# A nanobody against a Brumimicrobium M23 peptidase

The site posed a problem of mixed chemistry: leucine, valine and tyrosine side chains lay on β-strands among lysines and glutamates, so a binder had to cover nonpolar surface without stranding charges away from water. The target was an M23 family peptidase from Brumimicrobium, and the binder a 114-residue nanobody. Nothing was measured experimentally; all structures and binding effects were computed predictions.

Target sequence: MRIITFLSFYLIIFTGFAQQDSLIEVNIEDSVLTTEFEEKKGRLIVPAKSYISLDVCCVEQYNQKLKENSFSTRNPKEEILKVTCKENTQAISVADGKVALVLKTEGAYTVVIKHGKYGAVYSNLESVSVKEGEDVNEKQDIGVVKTKNLNTVLNYELYFKGNKMKVANWIKID

Starting nanobody: QVQLVETGGGLVQPGGSLRLSCTASGFISNNSFMTWYRQAPGKQRELVAVITYGGSKQNYTDSVRGRFTISRDNTKNMVYLQMNSLKPEDTAVYYCNVLFFDSWGQGTQVTVSS

Computed backbone of the complex, before any changes:
Amino acid sequence: MRIITFLSFYLIIFTGFAQQDSLIEVNIEDSVLTTEFEEKKGRLIVPAKSYISLDVCCVEQYNQKLKENSFSTRNPKEEILKVTCKENTQAISVADGKVALVLKTEGAYTVVIKHGKYGAVYSNLESVSVKEGEDVNEKQDIGVVKTKNLNTVLNYELYFKGNKMKVANWIKID
Amino acid sequence: QVQLVETGGGLVQPGGSLRLSCTASGFISNNSFMTWYRQAPGKQRELVAVITYGGSKQNYTDSVRGRFTISRDNTKNMVYLQMNSLKPEDTAVYYCNVLFFDSWGQGTQVTVSS
């Protein structure tokens, strides 16, 4: 009865197989999310529930120290999306994903969401409605955009494998 | 291509201290977050600490908050993890990385035992 003998051996391996199945499931989820996100190129939704205007702006000044960047993300006008909103506007997730980080410094939140191998950084939030490790759906509320001196502006950045992307290539601004 | 080299691990008694170093060779101009992760035997890799490019914002997993300090020196492309009041549960291989980067260095082993 080779099957019965393998079942006893499989009970030990099955514990290892359960771990392997979890790893396989995680890999499939990342691949699916990556593919789904890539399909949105050129038509990604704006990361706010509503907006007045969009602008694509400059690289942060401290990035200028690094001269050896071989990637095409050096155009400062195309690396940060600035979304001007009405007061009390919600930032929203642009796709299905998982919250990787929630940071707070000096009264503003930054939320990082992973979409497979892509990553999105939402900055200038006054409050957040998501937690680290939480799965999020497309259009799900992330938090309230911070208002300062009558200006309500969400900052949004997009990354692929640690490299900042040209956000203008992803979102239809017209 | 970014390459990451972790150093400074070792064997230390409970309550001891270690300082880990991460040398990033290559270019990191467009990522504003550097991280430390750790992986204990038989467990998944977990985030330990994160720091922004400018060094002004940091965060930690709850189990290390108040004991570990992440810092960086961007002129040397270095990231550090100062680990104080070490406990046996801190035993792991420690990795630095750039947030969203999916390549890993060899890591550095930290072992806390009496």

In the starting model, binder Phe33, Val50 and Leu99 shared a patch formed by target Leu101, Leu103, Val112 and Val121. Binder Phe100 lay against target Val112, Lys114, Gly119 and Tyr159, while binder Asp102 paired with target Lys117. Each round applied script-chosen replacements to the best design so far, called the baseline.

## CDR1 and the nonpolar strand face

In round 1, the p.Asn30Asp replacement was predicted to be about neutral for affinity. Binder Asn30 had only grazed target Tyr159, and aspartate found no lasting partner in a shifted pose. There was apparently little to lose, and the baseline stayed.

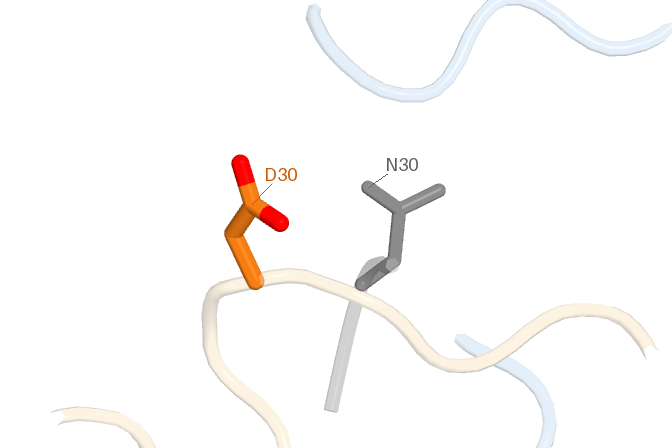
The p.Asn30Asp site, with the old binder overlaid on the new pose, old side chain gray and new orange; target residues, blue in close-ups, were too distant to draw. Only one of the repeated predictions is pictured each time, with dashes for its possible hydrogen bonds; some don't hold up in repeat predictions, and the text doesn't count them.

Versus the baseline, the p.Phe33Gln variant of round 2 was predicted to be the weaker binder. The CDR1 ring had covered target Leu103, Val112 and Val121, whereas the variant could not be placed reliably. A polar amide was probably a poor match for those aliphatic side chains.

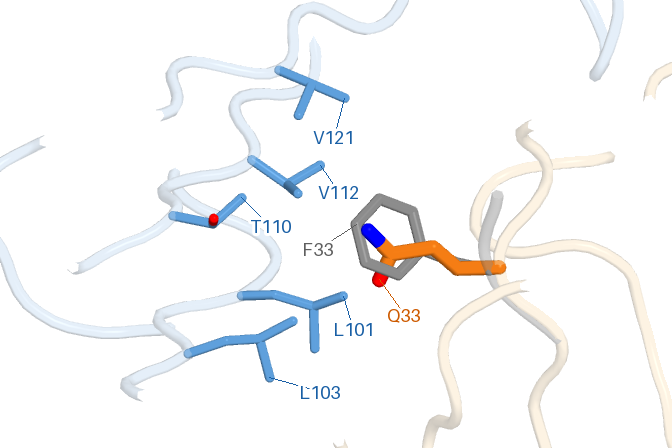
The p.Phe33Gln variant overlaid on the earlier pose, with target Leu103, Val112 and Val121.

## CDR3 and CDR2 beside the target's lysines

In round 3, p.Phe101Arg within CDR3 favored modelled binding and entered the baseline. Phenylalanine had rested on target Lys161, while arginine only brushed that residue and Gly162. As the pose shifted, binder Phe100 gained target Val121 and binder Phe33 lost target Val112. Arginine's own contacts did not explain the gain, which may have come from this resettling.

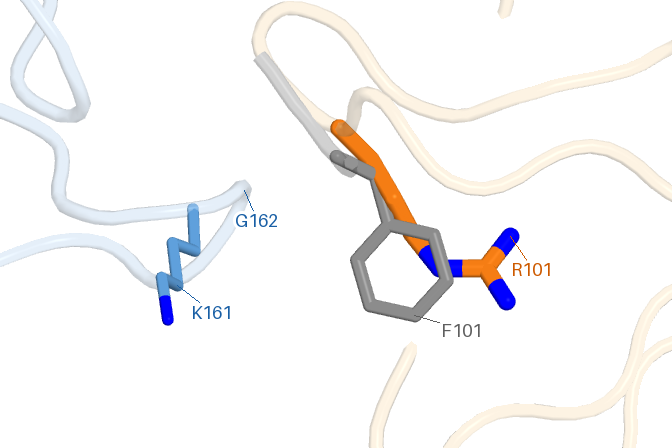
The p.Phe101Arg site beside target Lys161 and Gly162.

The p.Asn59His replacement of round 4 greatly enhanced predicted affinity and was kept. In the baseline, this CDR2 asparagine had only skimmed target Leu103 and Lys104. Histidine settled against the leucine, plausibly because a flat ring offered more packing surface. The accompanying shift may also have helped: binder Met34 reached target Phe71, and binder Asn30 lay against target Lys164 and hydrogen-bonded to its backbone.

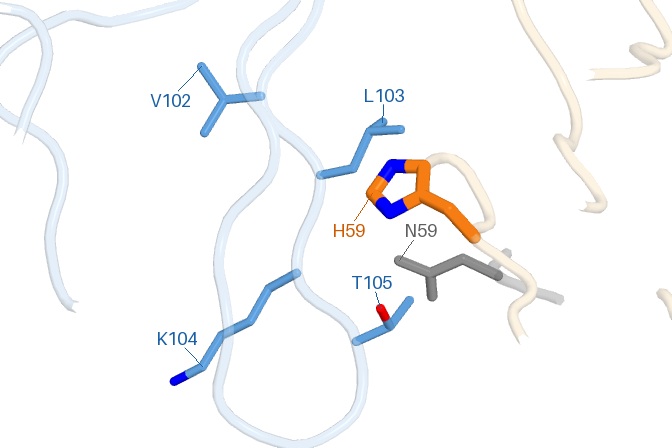
The p.Asn59His site with target Val102, Leu103, Lys104 and Thr105.

Round 5's p.Ser56Arg variant was expected to bind more weakly than the baseline. Both side chains made only marginal contact with target Glu106, so the added charge brought no salt bridge. Binder Val50 and Phe100 gained packing as the pose moved, but binder Phe27 left target Phe71 and binder Asn30 left target Lys164, perhaps the costlier side of the trade.

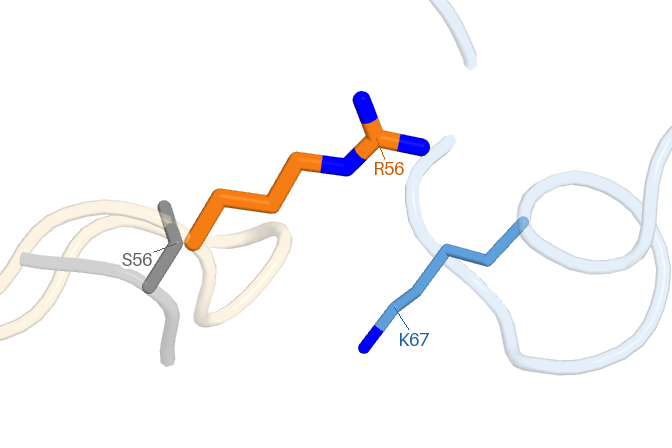
The p.Ser56Arg site with target Lys67.

## CDR1 and its neighboring loops

In round 6, p.Phe27His within CDR1 disfavored predicted binding. Phenylalanine had leaned on target Phe71, and histidine held no stable contact. The smaller, more polar ring was presumably a poorer partner for that aromatic side chain.

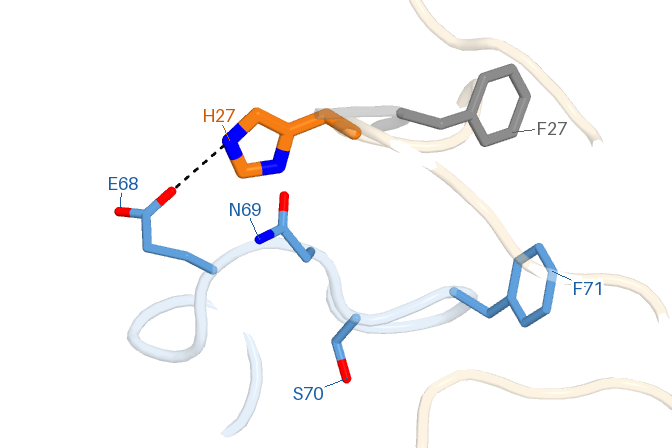
The p.Phe27His site with target Glu68, Asn69, Ser70 and Phe71.

Round 7's p.Ile28Tyr/p.Ser32Met/p.Met34Tyr/p.Tyr53Thr replacements sharply reduced computed affinity. Binder Ser32 had hydrogen-bonded to target Lys164 and, through its backbone, to target Tyr159; methionine merely grazed target Gly162 and Asn163. Neither new tyrosine found a steady partner, although binder Ile28 had brushed target Ser72 and binder Met34 had met target Phe71. In CDR2, threonine traded the old ring's packing against target Tyr62 and Thr73 for slight contact with target Glu60. No single replacement could be blamed.

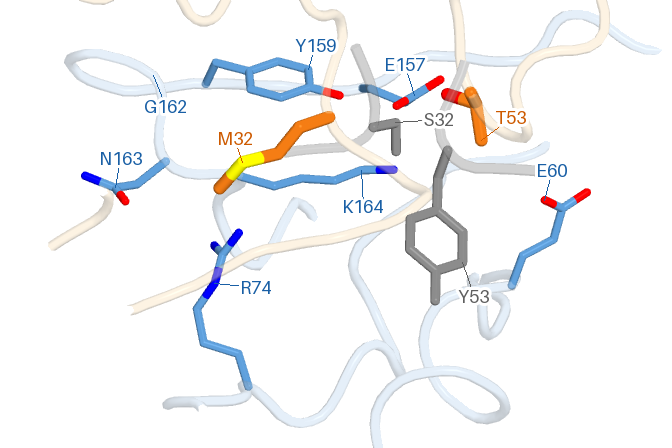
The p.Ser32Met/p.Tyr53Thr sites with target Glu60, Tyr159, Gly162, Asn163 and Lys164.

Against the baseline, the p.Ser56Arg/p.Lys57Glu/p.Leu99Tyr/p.Asp102Ser variant of round 8 was predicted to be much the weaker binder. Binder Lys57 had lain against target Thr105, binder Leu99 against target Val112, and binder Asp102 had formed a salt bridge with target Lys117. The variant gave no dependable pose. Charge reversal, added bulk, the missing carboxylate and the previously unfavorable Arg56 could each have contributed.

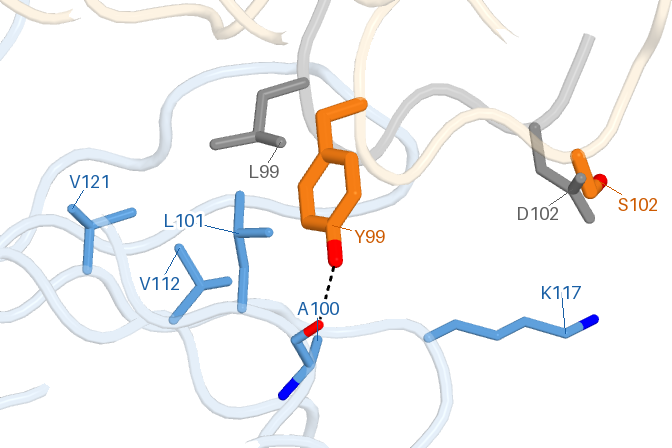
The p.Leu99Tyr/p.Asp102Ser sites with target Leu101, Val112, Lys117 and Val121.

In round 9, p.Ile28Asp within CDR1 strongly disfavored modelled binding. A glancing contact with target Ser72 became a salt bridge with target Arg74, and binder Tyr53 and Val98 gained packing. However, the shifted pose separated binder Phe27 from target Phe71 and binder Asn30 from target Lys164. An ion pair must repay the cost of shedding water, and this one apparently did not offset the losses.

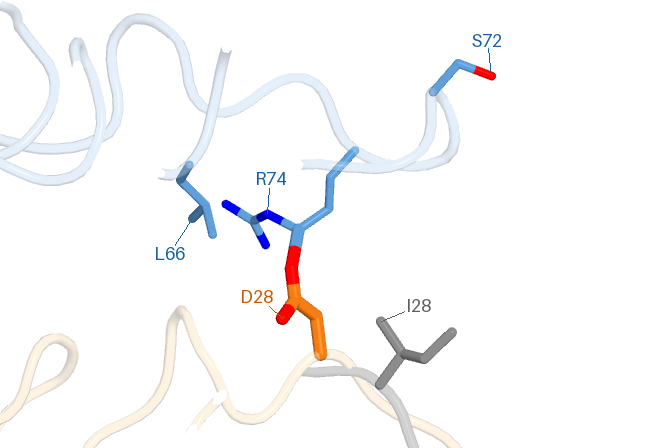
The p.Ile28Asp site with target Leu66, Ser72 and Arg74.

The p.Gly26His/p.Phe27Ser/p.Ser32Thr/p.Phe100Leu replacements of round 10 greatly reduced predicted affinity. None of the new CDR1 residues held the target: position 26 lost a faint contact with target Asn69, position 27 its packing against target Phe71, and position 32 its hydrogen bonds. In CDR3, leucine kept most of the ring's partners and the backbone hydrogen bond with target Gly162, but fell short of target Val121. The effects of the two loops could not be separated.

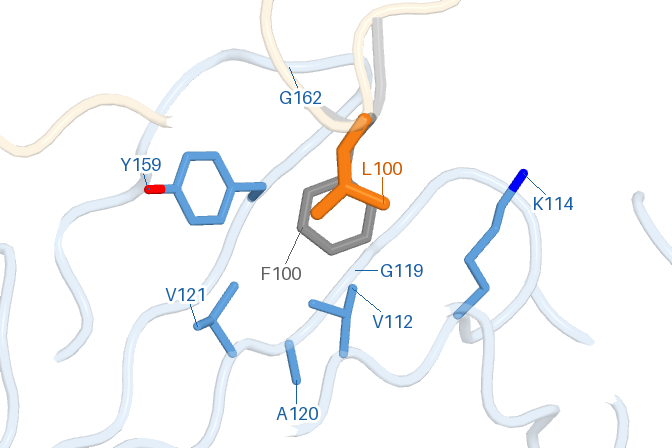
The p.Phe100Leu site with target Val112, Lys114, Gly119, Val121, Tyr159 and Gly162.

Versus the baseline, round 11's p.Ile28Asp/p.Ser32Ala/p.Thr52Phe/p.Gln58Thr variant was predicted to be the stronger binder, and all four replacements were carried forward. Binder Thr52 in CDR2 had lacked a steady partner, whereas phenylalanine covered target Leu103, Thr105 and Thr110. Binder Thr58 stayed peripheral, near target Lys104 and Thr105. In the shifted pose, binder Val50 reached target Leu103, and binder Tyr53 lay against target Glu157 and hydrogen-bonded to it.

CDR1 meanwhile loosened. Binder Asp28 and Ala32 made no lasting contacts, and binder Phe27 and Asn30 lost target Phe71 and Lys164. New CDR2 packing plausibly outweighed these losses, although no variant isolated Phe52. Asp28 had been strongly unfavorable alone, so its retention did not show that it helped.

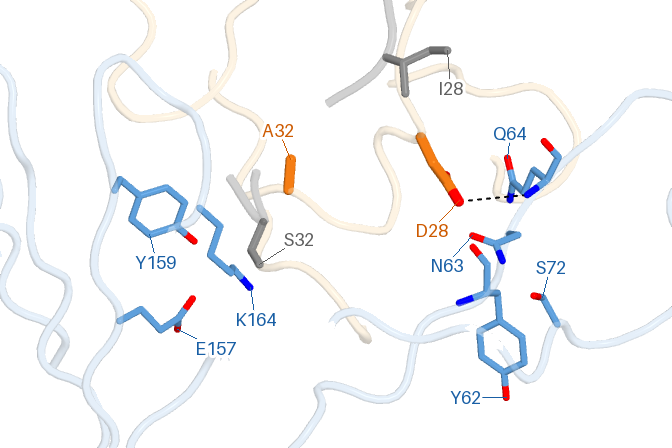
The p.Ile28Asp/p.Ser32Ala sites with target Tyr62, Ser72, Glu157, Tyr159 and Lys164.

## CDR2 and CDR3 across the strands

In round 12, p.Tyr53Leu/p.His59Arg/p.Phe100Pro/p.Arg101Ile strongly disfavored computed binding. The nanobody adopted a different pose, with binder position 53 leaving target Val59 and Glu157 for Phe71. Binder Arg59 retained target Leu103, hydrogen-bonded to the backbone of target Val102 instead of Lys104, and paired with target Glu132. Binder Pro100 and Ile101 both made backbone hydrogen bonds to target Lys114, but proline lacked the old ring's packing against target Val112, Lys114 and Ala120. The new polar contacts seemingly could not make up for lost aromatic packing, though individual effects remained unresolved.

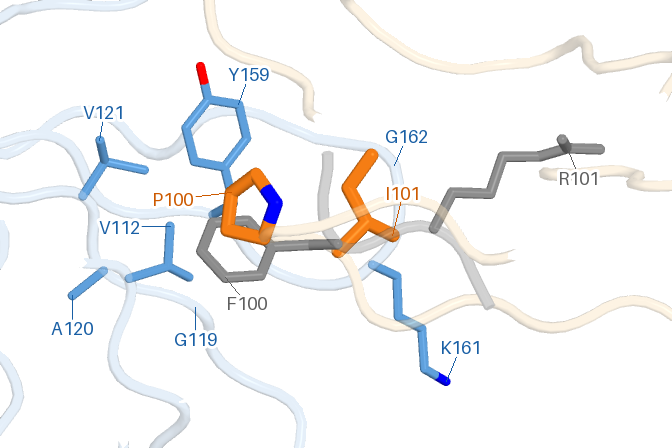
The p.Phe100Pro/p.Arg101Ile sites with target Val112, Val121, Tyr159, Lys161 and Gly162.

The p.Leu99Gln replacement of round 13 reduced predicted affinity by a wide margin. This CDR3 leucine had sat on target Val112, while glutamine only skimmed target Lys114 in a different pose. Because the side chains were of similar size, the loss of nonpolar character was the likely cause.

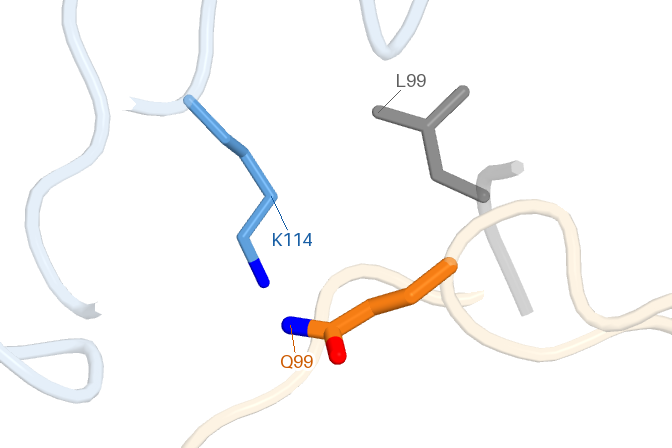
The p.Leu99Gln site with target Lys114, the old binder overlaid on the new pose.

## CDR1 and CDR2 around target Tyr62, Val121 and Glu157

Round 14's p.Asn30Ser variant was expected to bind about as well as the baseline, which stayed unchanged. By then binder Asn30 only brushed target Tyr62, and serine had no steady partner in a shifted pose. As with aspartate earlier, a small polar exchange seemed tolerable where contact was slight.

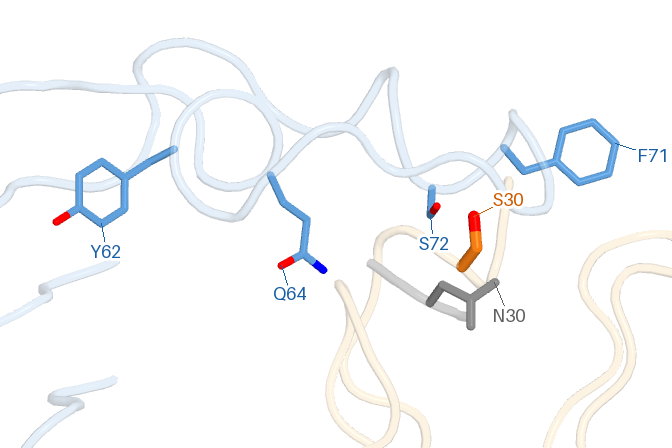
The p.Asn30Ser site with target Tyr62, Gln64, Phe71 and Ser72.

In round 15, p.Phe33Arg within CDR1 heavily disfavored predicted binding. The ring had rested on target Val121, and no trustworthy placement emerged with arginine. Together with the glutamine result, this suggested that the position needed nonpolar surface and was poorly served by polar groups, charged or not.

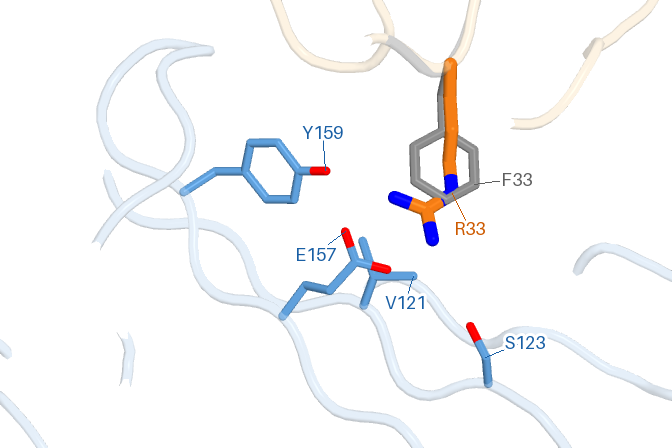
The p.Phe33Arg variant overlaid on the earlier pose, with target Val121, Ser123, Glu157 and Tyr159.

The p.Tyr53Ile replacement of round 16 greatly reduced modelled affinity. This CDR2 tyrosine had lain against target Val59 and Glu157 and hydrogen-bonded to the latter; the variant could not be positioned with confidence. Isoleucine lacked the ring, reach and hydroxyl, so hydrophobicity alone appeared insufficient.

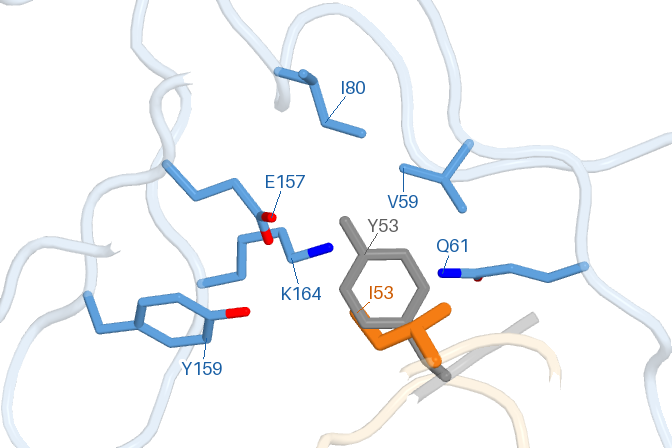
The p.Tyr53Ile variant overlaid on the earlier pose, with target Val59, Ile80, Glu157 and Tyr159.

## The whole interface

The best design was that of round 11, carrying p.Ile28Asp/p.Ser32Ala/p.Thr52Phe/p.Gln58Thr/p.Asn59His/p.Phe101Arg. It had a confidently modelled interface and was predicted to bind far better than the start.

Final nanobody: QVQLVETGGGLVQPGGSLRLSCTASGFDSNNAFMTWYRQAPGKQRELVAVIFYGGSKTHYTDSVRGRFTISRDNTKNMVYLQMNSLKPEDTAVYYCNVLFRDSWGQGTQVTVSS

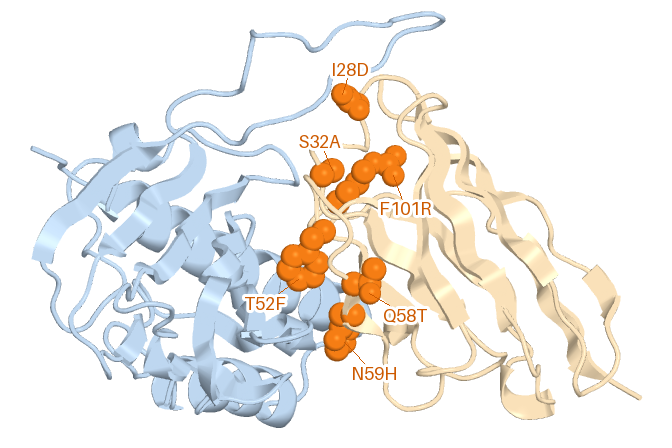
The final complex, target pale blue and binder pale orange, with side chains differing from the start as orange spheres.

The predictions favored nonpolar cover for the target's strands: binder Phe33 on target Val121, binder Leu99 on target Val112, and binder Phe100 spanning both valines and target Tyr159. In CDR2 they favored rings, with binder Phe52 and His59 joining Val50 around target Leu103, the histidine also hydrogen-bonding to the backbone of target Lys104, and binder Tyr53 hydrogen-bonding to target Glu157. Single replacements supported the choices at binder positions 33, 53, 59 and 99, whereas positions 52 and 100 changed only in combinations. Arginine was preferred to phenylalanine at binder position 101, and position 30 tolerated small polar residues when its contacts were slight.

The predictions disfavored polar side chains at binder positions 33 and 99, an aliphatic substitute for Tyr53, and loosening CDR1 without substantial new packing elsewhere. Added charges at positions 28 and 56 were unfavorable on their own, even where a salt bridge formed.